Interviewer: The target is thiamine diphosphokinase from a Clostridiales bacterium: MKVAIILNAPELKEDVKEDYVVFADGAYKFKDKLKNKTILGVVGDFDTLDHIPEEEKIVKLTPEKDFTDGERAVYYAKESGADEIAIYGATGGKPDHVLGNLTLLSVAESLGLKAEIAGGNCVIRLVSGLIEEQSEIGRTVSLIPFGGEATVKYLYGLYYPFDKSSPLVLKCGNTLGLSNRATEKEFAFDVIKGEVLMIKYI

The starting design is a 75-residue minibinder: QSLDPRNSLSARILLRQLRDLKGEEALQFVADYQEAVTRKELREAGGREPATSRRISARYDGDRLIVTFSLVRRR

Folding the sequences together gives this model.
Amino acid sequence: MKVAIILNAPELKEDVKEDYVVFADGAYKFKDKLKNKTILGVVGDFDTLDHIPEEEKIVKLTPEKDFTDGERAVYYAKESGADEIAIYGATGGKPDHVLGNLTLLSVAESLGLKAEIAGGNCVIRLVSGLIEEQSEIGRTVSLIPFGGEATVKYLYGLYYPFDKSSPLVLKCGNTLGLSNRATEKEFAFDVIKGEVLMIKYI
Amino acid sequence: QSLDPRNSLSARILLRQLRDLKGEEALQFVADYQEAVTRKELREAGGREPATSRRISARYDGDRLIVTFSLVRRR
């Protein structure tokens, strides 16, 4: 089961593709944009959730030891039987919120969930090991180390192939992975050490 | 998603790359690709041996490169 997690952003520009939805906090304001979806629940505190119809499933946050609404939504999706999630409303807000929302990909990984952020004009995944992707020729792909250094071996279909004989080290303070480009309908690389945010632009 | 290992995304990527490689470079690329597949499958299985795994191998028959794609089940 693939579940959409809707975060509380100023706007929701993306077409939500999944049939099952979890709302975080005030993101329930987007309900009318999500016709014909199955709402698994709404995650938040009682003050934020007072205006939600009582027939909706509400996951109450524990005040003293709660995760953020986004983190609780990921846990709730897992508890509801998700094996894959798509996170919406994670980009386009304030920079500190956007950066914080990227950590939800790490939360999902710790739960064994396949996860992506749908960012309007891009898809963001936290990746390690062999990555094999379908793409379109000319699409921008950026690789950003996350949680430390990453070592990436080029395999196929990217414009900046790195040194084919030597892996590339991505780290804080260099931008060697930014603004790469798909040259084929498929591309592949191997994250042999660390983890990388892979940002695929549409 | 295809269940036939020869129609997989891995197979398409690997075969397209092999068009530009010859001799030992082609064999080494296939071996490295198999190692990357094995590492990924092990990680996804939480460090335990998976019940099924992809096997990719290559050999020359004369000047022809033969690439084999299979699913191997744990006994």

Where do they meet?

Designer: Two binder helices lie against target strands and loops. Residues numbered above 100 here are the target's; the rest, including every mutation, are the binder's. On helix 1, Leu9 and Ile13 pack against Glu132 and Glu186, while Arg12 and Arg16 form salt bridges with Glu186. Helix 2 covers Leu130. All structures and binding effects are computed estimates, which only experiments could confirm. Each trial builds on the best design so far, the template.

Interviewer: The first trial changes arginine 16 to leucine, phenylalanine 29 to glutamine, aspartate 32 to histidine and arginine 39 to serine. Phe29 grazes Leu155; the charged residues pair with Glu186, Lys153 and Asp190, respectively. Does the variant hold on more tightly?

Designer: Seemingly not; its predicted grip loosens. No reliable pose emerges. Removing three salt-bridge partners is a plausible cause, though their effects can't be separated.

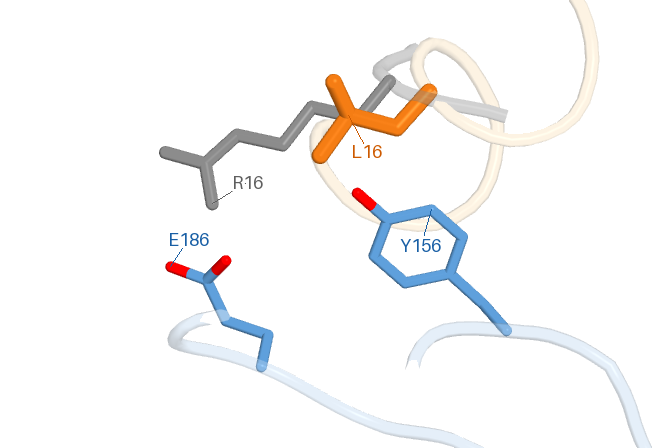
Arginine 16 to leucine near target Tyr156 and Glu186, with the old side chain gray, the new one orange and target residues blue. Only one of the repeated predictions is pictured each time, with dashes for its possible hydrogen bonds; a bond that most other predictions lack is treated as absent in the text.

Interviewer: Leu9 rests against Glu132, Glu133, Gln134 and Glu186. Sort leucine 9 to proline, with phenylalanine 29 to glutamine again, into a bin: stronger, weaker or no change.

Designer: A weaker binder, by prediction, with an uncertain placement. Proline lacks a backbone amide hydrogen and leucine's reach, so it may disturb helix 1 and its packing.

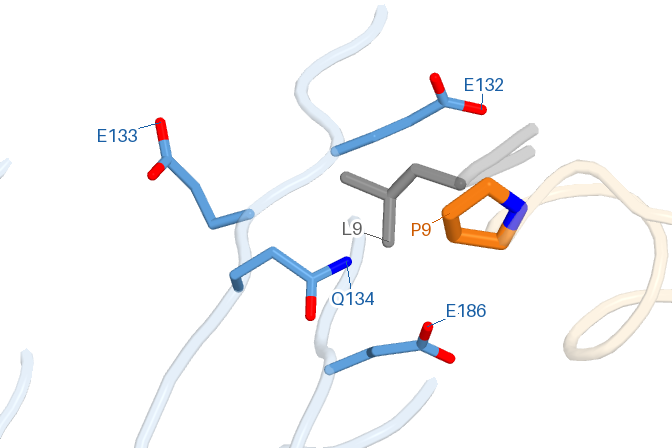
Leucine 9 to proline, with target Glu132, Glu133, Gln134 and Glu186.

Interviewer: Take glutamine 17 to leucine, arginine 39 to methionine, lysine 40 to arginine and arginine 43 to serine. Gln17 touches Tyr156, Arg39 pairs with Asp190, and Lys40 and Arg43 hydrogen-bond to Ser128. Might this make a weaker binder?

Designer: Not weaker, just about equivalent in the predictions, so the template stays. Leu17 adds contact with Leu155, and Arg40 bonds to Leu130's backbone and pairs with Glu132. Positions 39 and 43 let go, and Asp32 loses Lys153, so gains and losses may cancel.

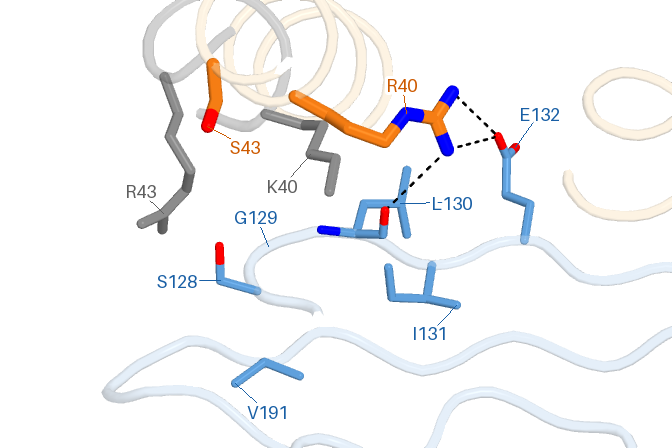
Lysine 40 to arginine and arginine 43 to serine, with target Ser128, Leu130 and Glu132.

Interviewer: Ser10, on helix 1, hydrogen-bonds to Glu132, and Lys40 touches Ser128 and Gly129. Does serine 10 to threonine with lysine 40 to arginine bring about stronger binding?

Designer: Yes, stronger binding is predicted, and both enter the template. Thr10 keeps a hydrogen bond to Glu132. Arg40 lies against Leu130, bonds to its backbone and pairs with Glu132, which loses its bridge to Arg54. Arginine's broad charged tip can serve several partners, which may explain the gain, though threonine could contribute.

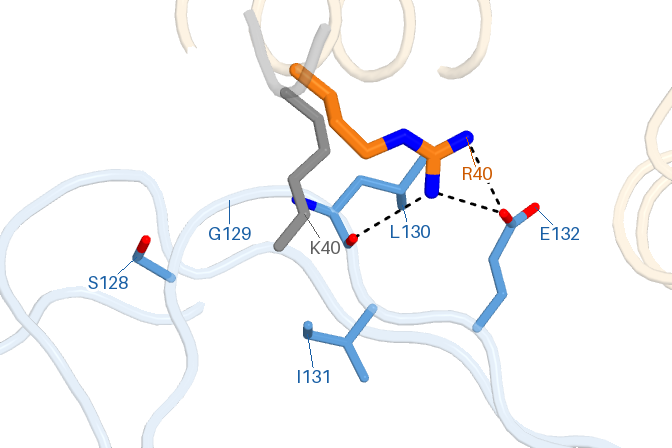
Lysine 40 to arginine, with target Ser128 through Glu132.

Interviewer: Asn7 sits in a loop with no lasting target contact, and Gln17 leans on Tyr156. Tell me whether asparagine 7 to arginine with glutamine 17 to methionine affects binding.

Designer: It seems to: predicted binding improves, and both are carried forward. Met17 touches Leu155 and Tyr156, although Asp32 loses Lys153 and Tyr33 loses Leu155. Flexible, nonpolar methionine plausibly suits that hydrophobic patch. Arg7 finds no steady partner, but its charge might favor this acidic site.

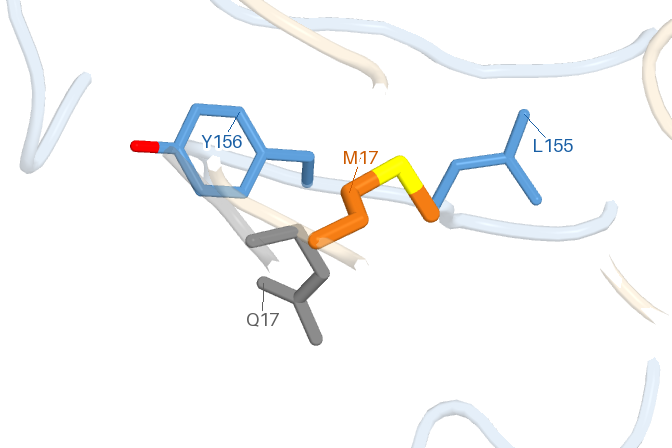
Glutamine 17 to methionine, with target Leu155 and Tyr156.

Interviewer: On helix 2, Tyr33 covers Leu130 and hydrogen-bonds to Glu132, while Val37 brushes Leu130. With tyrosine 33 to asparagine and valine 37 to tyrosine, is the hold tighter?

Designer: Seemingly not; the modelled grip loosens sharply, leaving no dependable pose. Asparagine may be too short to replace the ring's contacts, and the bulkier Tyr37 may crowd the interface.

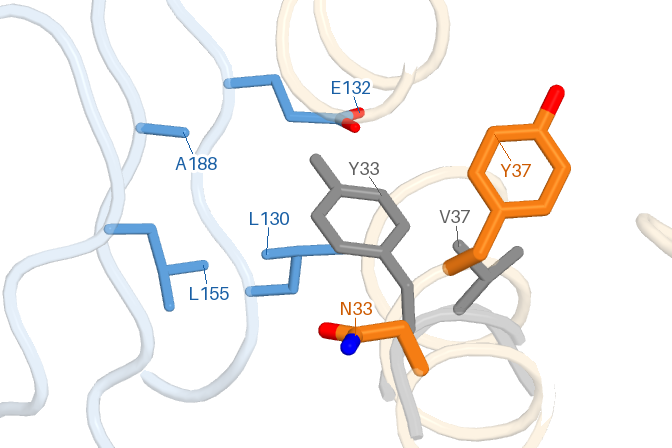
Tyrosine 33 to asparagine and valine 37 to tyrosine, laid onto the template's pose near target Leu130 and Glu132.

Interviewer: Now leucine 9 to glutamate, isoleucine 13 to glutamine, methionine 17 to histidine and arginine 43 to valine. The first three form helix 1's packing face, with Ile13 against Glu132, Tyr156, Glu186 and Ala188; Arg43 only skims the Ser128 loop. Stronger, weaker or no change?

Designer: A much weaker binder is expected, and its position is unresolved. The hydrophobic face turns polar, and Glu9 would probably be repelled by the target's glutamates.

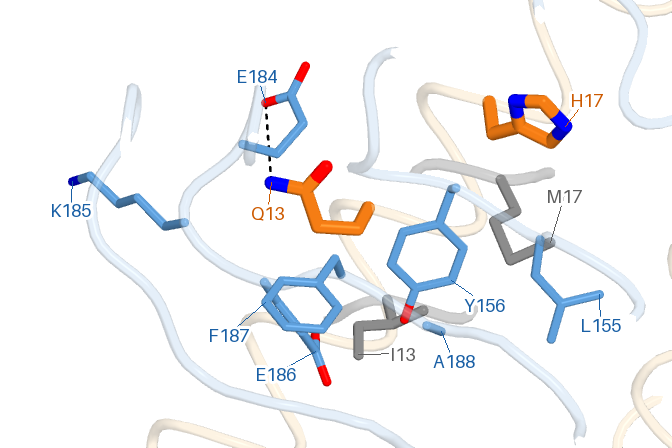
Isoleucine 13 to glutamine and methionine 17 to histidine, with target Leu155, Tyr156, Glu186 and Ala188.

Interviewer: Leu9 lies on those glutamates, and Met17 on Leu155 and Tyr156. I wonder whether leucine 9 to proline with methionine 17 to tryptophan makes a weaker binder.

Designer: Yes, far weaker by prediction. Trp17 keeps methionine's partners, Asp32 regains Lys153 and Tyr33 regains Leu155, but Pro9 makes no lasting contact. That points to position 9, without clearing the bulky tryptophan.

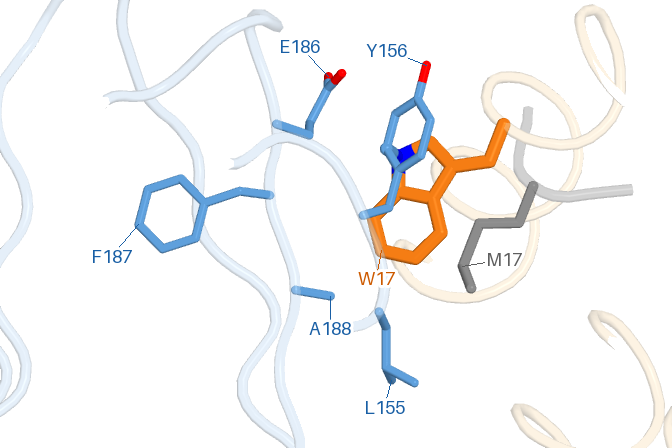
Methionine 17 to tryptophan, with target Leu155, Tyr156 and Ala188.

Interviewer: Arg12 pairs with Glu186, and Arg43 skims Ser128 through Leu130. Does arginine 12 to glutamine with arginine 43 to glutamate bring stronger binding than the template's?

Designer: No, computed binding weakens. Glu43 gains a hydrogen bond to Ser128, but Gln12 hardly reaches Glu186. The lost salt bridge and a more negative binder both seem unfavorable beside an acidic surface.

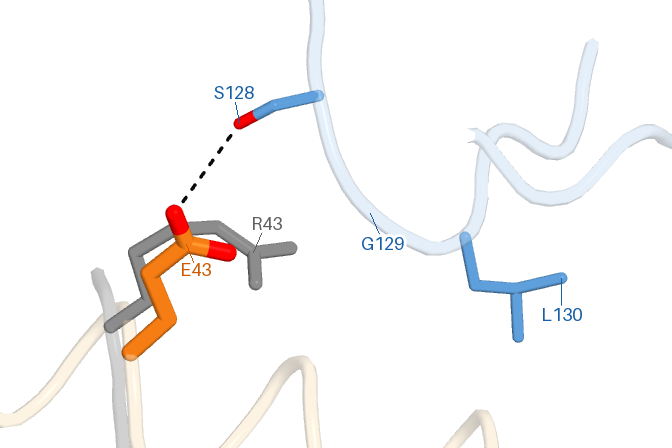
Arginine 43 to glutamate, with target Ser128, Gly129 and Leu130.

Interviewer: Tyr33 hydrogen-bonds to Glu132, which Arg54, on the binder's first strand, now only grazes. Tell me whether tyrosine 33 to phenylalanine with arginine 54 to lysine matters.

Designer: It seems to: predicted binding weakens. Phe33 touches Leu130 and Leu155 but loses Glu132, and Lys54 has no steady partner. Phenylalanine lacks only tyrosine's hydroxyl, suggesting that a polar link to Glu132 counts, although position 54 may share the cost.

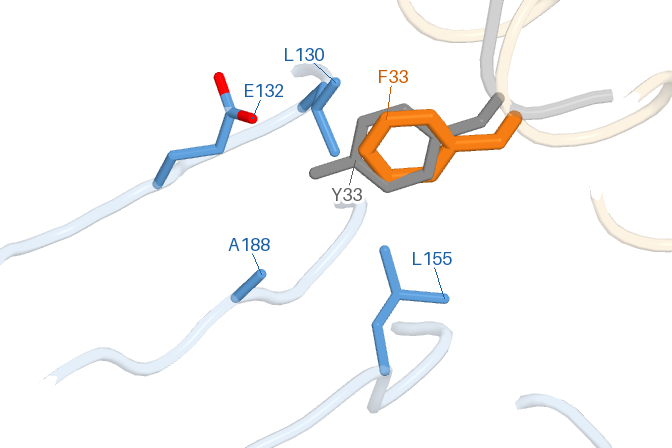
Tyrosine 33 to phenylalanine, with target Leu130, Glu132 and Leu155.

Interviewer: Consider leucine 9 to valine, against the glutamates, and methionine 17 to tyrosine, against Leu155 and Tyr156. Does this variant hold more tightly?

Designer: Seemingly not; its predicted grip is far looser, with no trustworthy pose. Valine is shorter and less suited to helices, while a rigid ring may fit poorly where methionine bends. Either could be responsible.

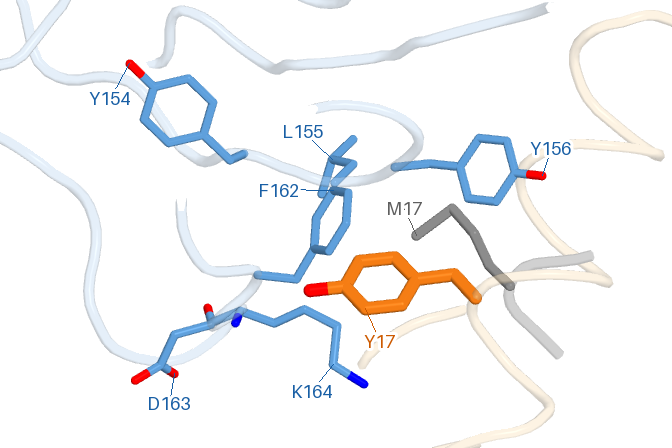
Methionine 17 to tyrosine, with target Tyr154, Leu155 and Tyr156.

Interviewer: Sort serine 8 to aspartate, tyrosine 33 to arginine, leucine 42 to isoleucine and aspartate 61 to glutamate. Only Tyr33 has steady contacts, with Leu130 and Glu132. Stronger, weaker or no change?

Designer: A far stronger binder, as modelled, and all four join the template. Arg33 still lies on Leu130 and now forms a salt bridge with Glu132. Met17 shifts from Leu155 to Tyr154, Phe29 also meets Tyr154, and Asp32 recovers Lys153. The other three new residues make no steady contact, so arginine seems the likeliest contributor: its stem offers packing and its tip a complementary charge.

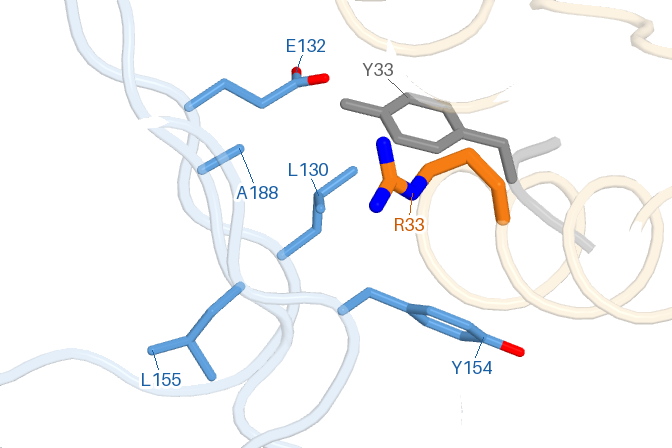
Tyrosine 33 to arginine, with target Leu130, Glu132 and Tyr154.

Interviewer: Then take arginine 33 to tyrosine, at that Leu130 and Glu132 contact, with serine 57 to arginine, at a strand position lacking target contact. Might that be a weaker binder?

Designer: Yes, predicted to be weaker. A hydrogen bond replaces the salt bridge, Met17 and Phe29 leave Tyr154, and Asp32 loses Lys153. Arg57 engages nothing on the target, so position 33 probably explains it.

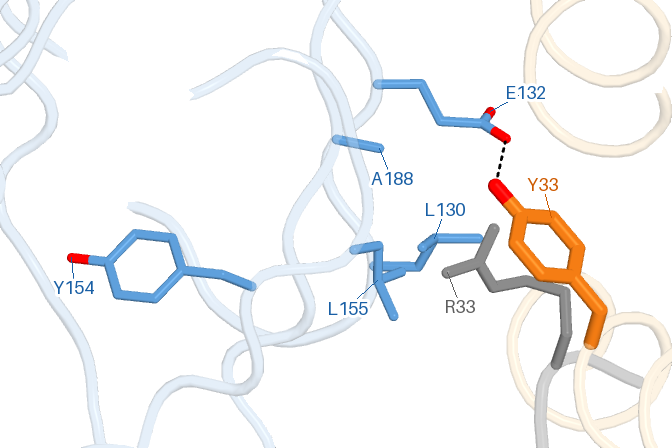
Arginine 33 to tyrosine, with target Leu130, Glu132 and Tyr154.

Interviewer: Suppose arginine 33 to tyrosine comes instead with arginine 74 to asparagine, in a loop without steady target contact. Does stronger binding result?

Designer: No, computed binding weakens again. The same contacts disappear, and Asn74 adds none. Seeing this with two different companion mutations strengthens the case for Arg33.

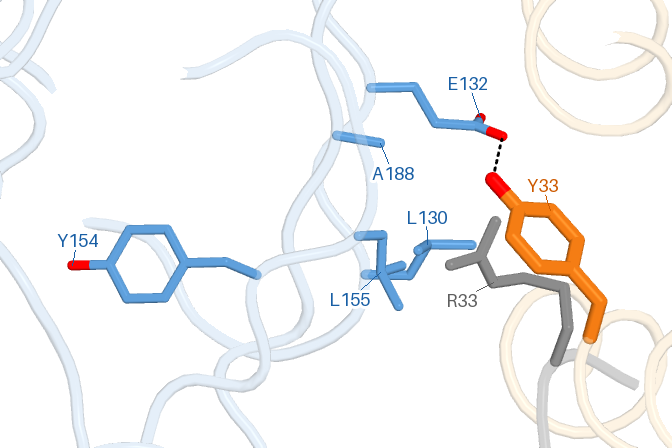
Arginine 33 to tyrosine, with target Glu132, Tyr154 and Leu155.

Interviewer: Next come leucine 9 to aspartate, arginine 12 to isoleucine, glutamate 25 to aspartate and phenylalanine 29 to leucine. Leu9 touches Glu132 and Glu186, Arg12 pairs with Glu186, Phe29 meets Tyr154, and Glu25 has no regular partner. Tell me whether binding is affected.

Designer: It seems so: predicted binding weakens greatly, and the binder can't be placed reliably. Putting an acid beside Glu186 while removing a neighboring positive charge probably turns attraction into repulsion.

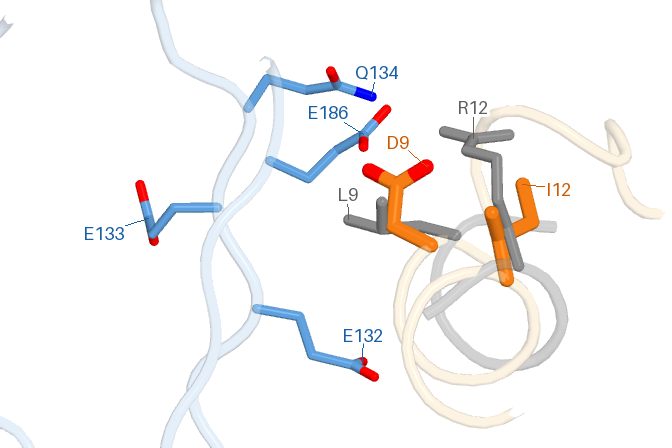
Leucine 9 to aspartate and arginine 12 to isoleucine, laid onto the template's pose near target Glu132 and Glu186.

Interviewer: What about leucine 9 to glutamine, glutamate 25 to glutamine, glutamine 28 to glutamate and arginine 43 to glutamine? Besides Leu9's packing, this involves Gln28's light touch on Tyr154 and Arg43's bond to Ser128's backbone. Is the hold tighter?

Designer: Seemingly not; the computed grip loosens greatly, with no dependable contacts to explain why. Even a neutral polar residue may be a poor substitute for Leu9, though the other mutations could add to the loss.

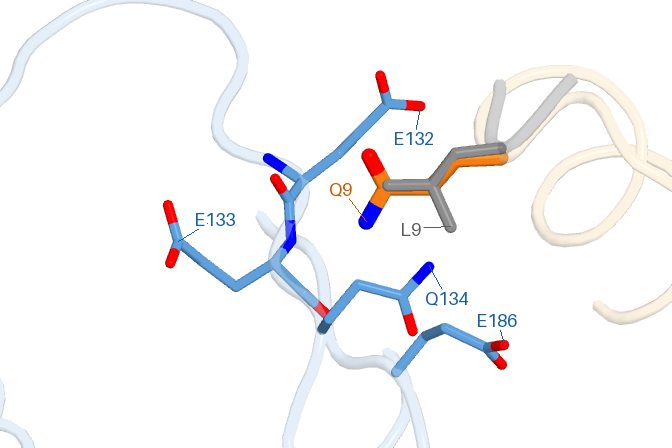
Leucine 9 to glutamine, laid onto the template's pose near target Glu132, Gln134 and Glu186.

Interviewer: Sort phenylalanine 29 to methionine, arginine 33 to tyrosine, arginine 40 to lysine and threonine 52 to isoleucine. Phe29 touches Tyr154, both arginines engage Leu130 and Glu132, and Thr52, on the first strand, has no steady contact. Stronger, weaker or no change?

Designer: A weaker binder, by prediction. Met29, Met17 and Asp32 lose Tyr154, and Asp32 also loses Lys153. Lys40 keeps the salt bridge but not the backbone bond, Tyr33 hydrogen-bonds to Glu132, and Ile52 adds no contact. Much of this echoes the earlier returns to Tyr33, so the other mutations' share is unclear.

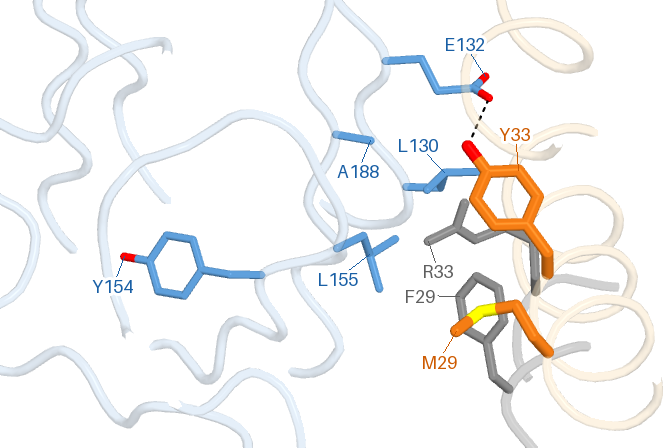
Arginine 33 to tyrosine and phenylalanine 29 to methionine, with target Leu130, Glu132 and Tyr154.

Interviewer: Which design is best overall?

Designer: The one from the twelfth trial, predicted to bind far better than the start: QSLDPRRDLTARILLRMLRDLKGEEALQFVADRQEAVTRREIREAGGREPATSRRISARYEGDRLIVTFSLVRRR

It carries Arg7, Asp8, Thr10, Met17, Arg33, Arg40, Ile42 and Glu61, and its interface is modelled with confidence.

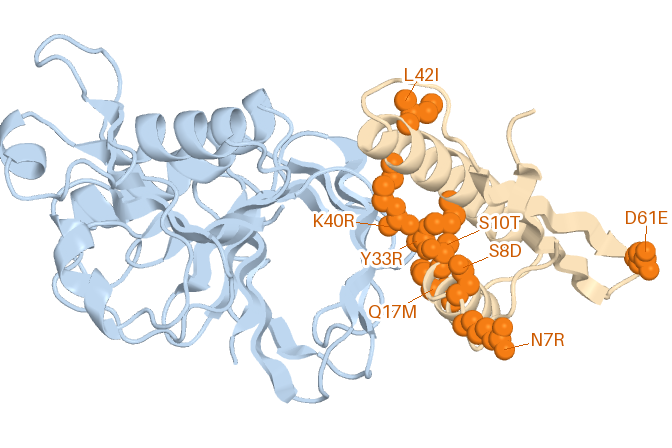
The final complex, with the target pale blue, the binder pale orange and side chains that differ from the start as orange spheres.

Interviewer: So what does this target want from a binder?

Designer: The predictions favor nonpolar packing flanked by positive charges that meet the target's glutamates. On helix 1, that means Leu9 and Ile13 against the strands, a hydrogen-bonding Thr10 at Glu132, Arg12 and Arg16 at Glu186, and a flexible, hydrophobic Met17 against Tyr154 and Tyr156.

On helix 2, they favor arginines at 33 and 40, each lying on Leu130 and pairing with Glu132, with little Ala36 also on Leu130. Phe29 and Asp32 engage the Lys153 and Tyr154 edge, and Arg43 reaches Ser128's backbone.

They argue against removing Glu186's charged partners, or giving position 33 a side chain that can't bond to Glu132. Above all, they favor keeping Leu9: every variant with proline, valine, glutamine or an acid there is predicted to bind more weakly, although each also carries other mutations.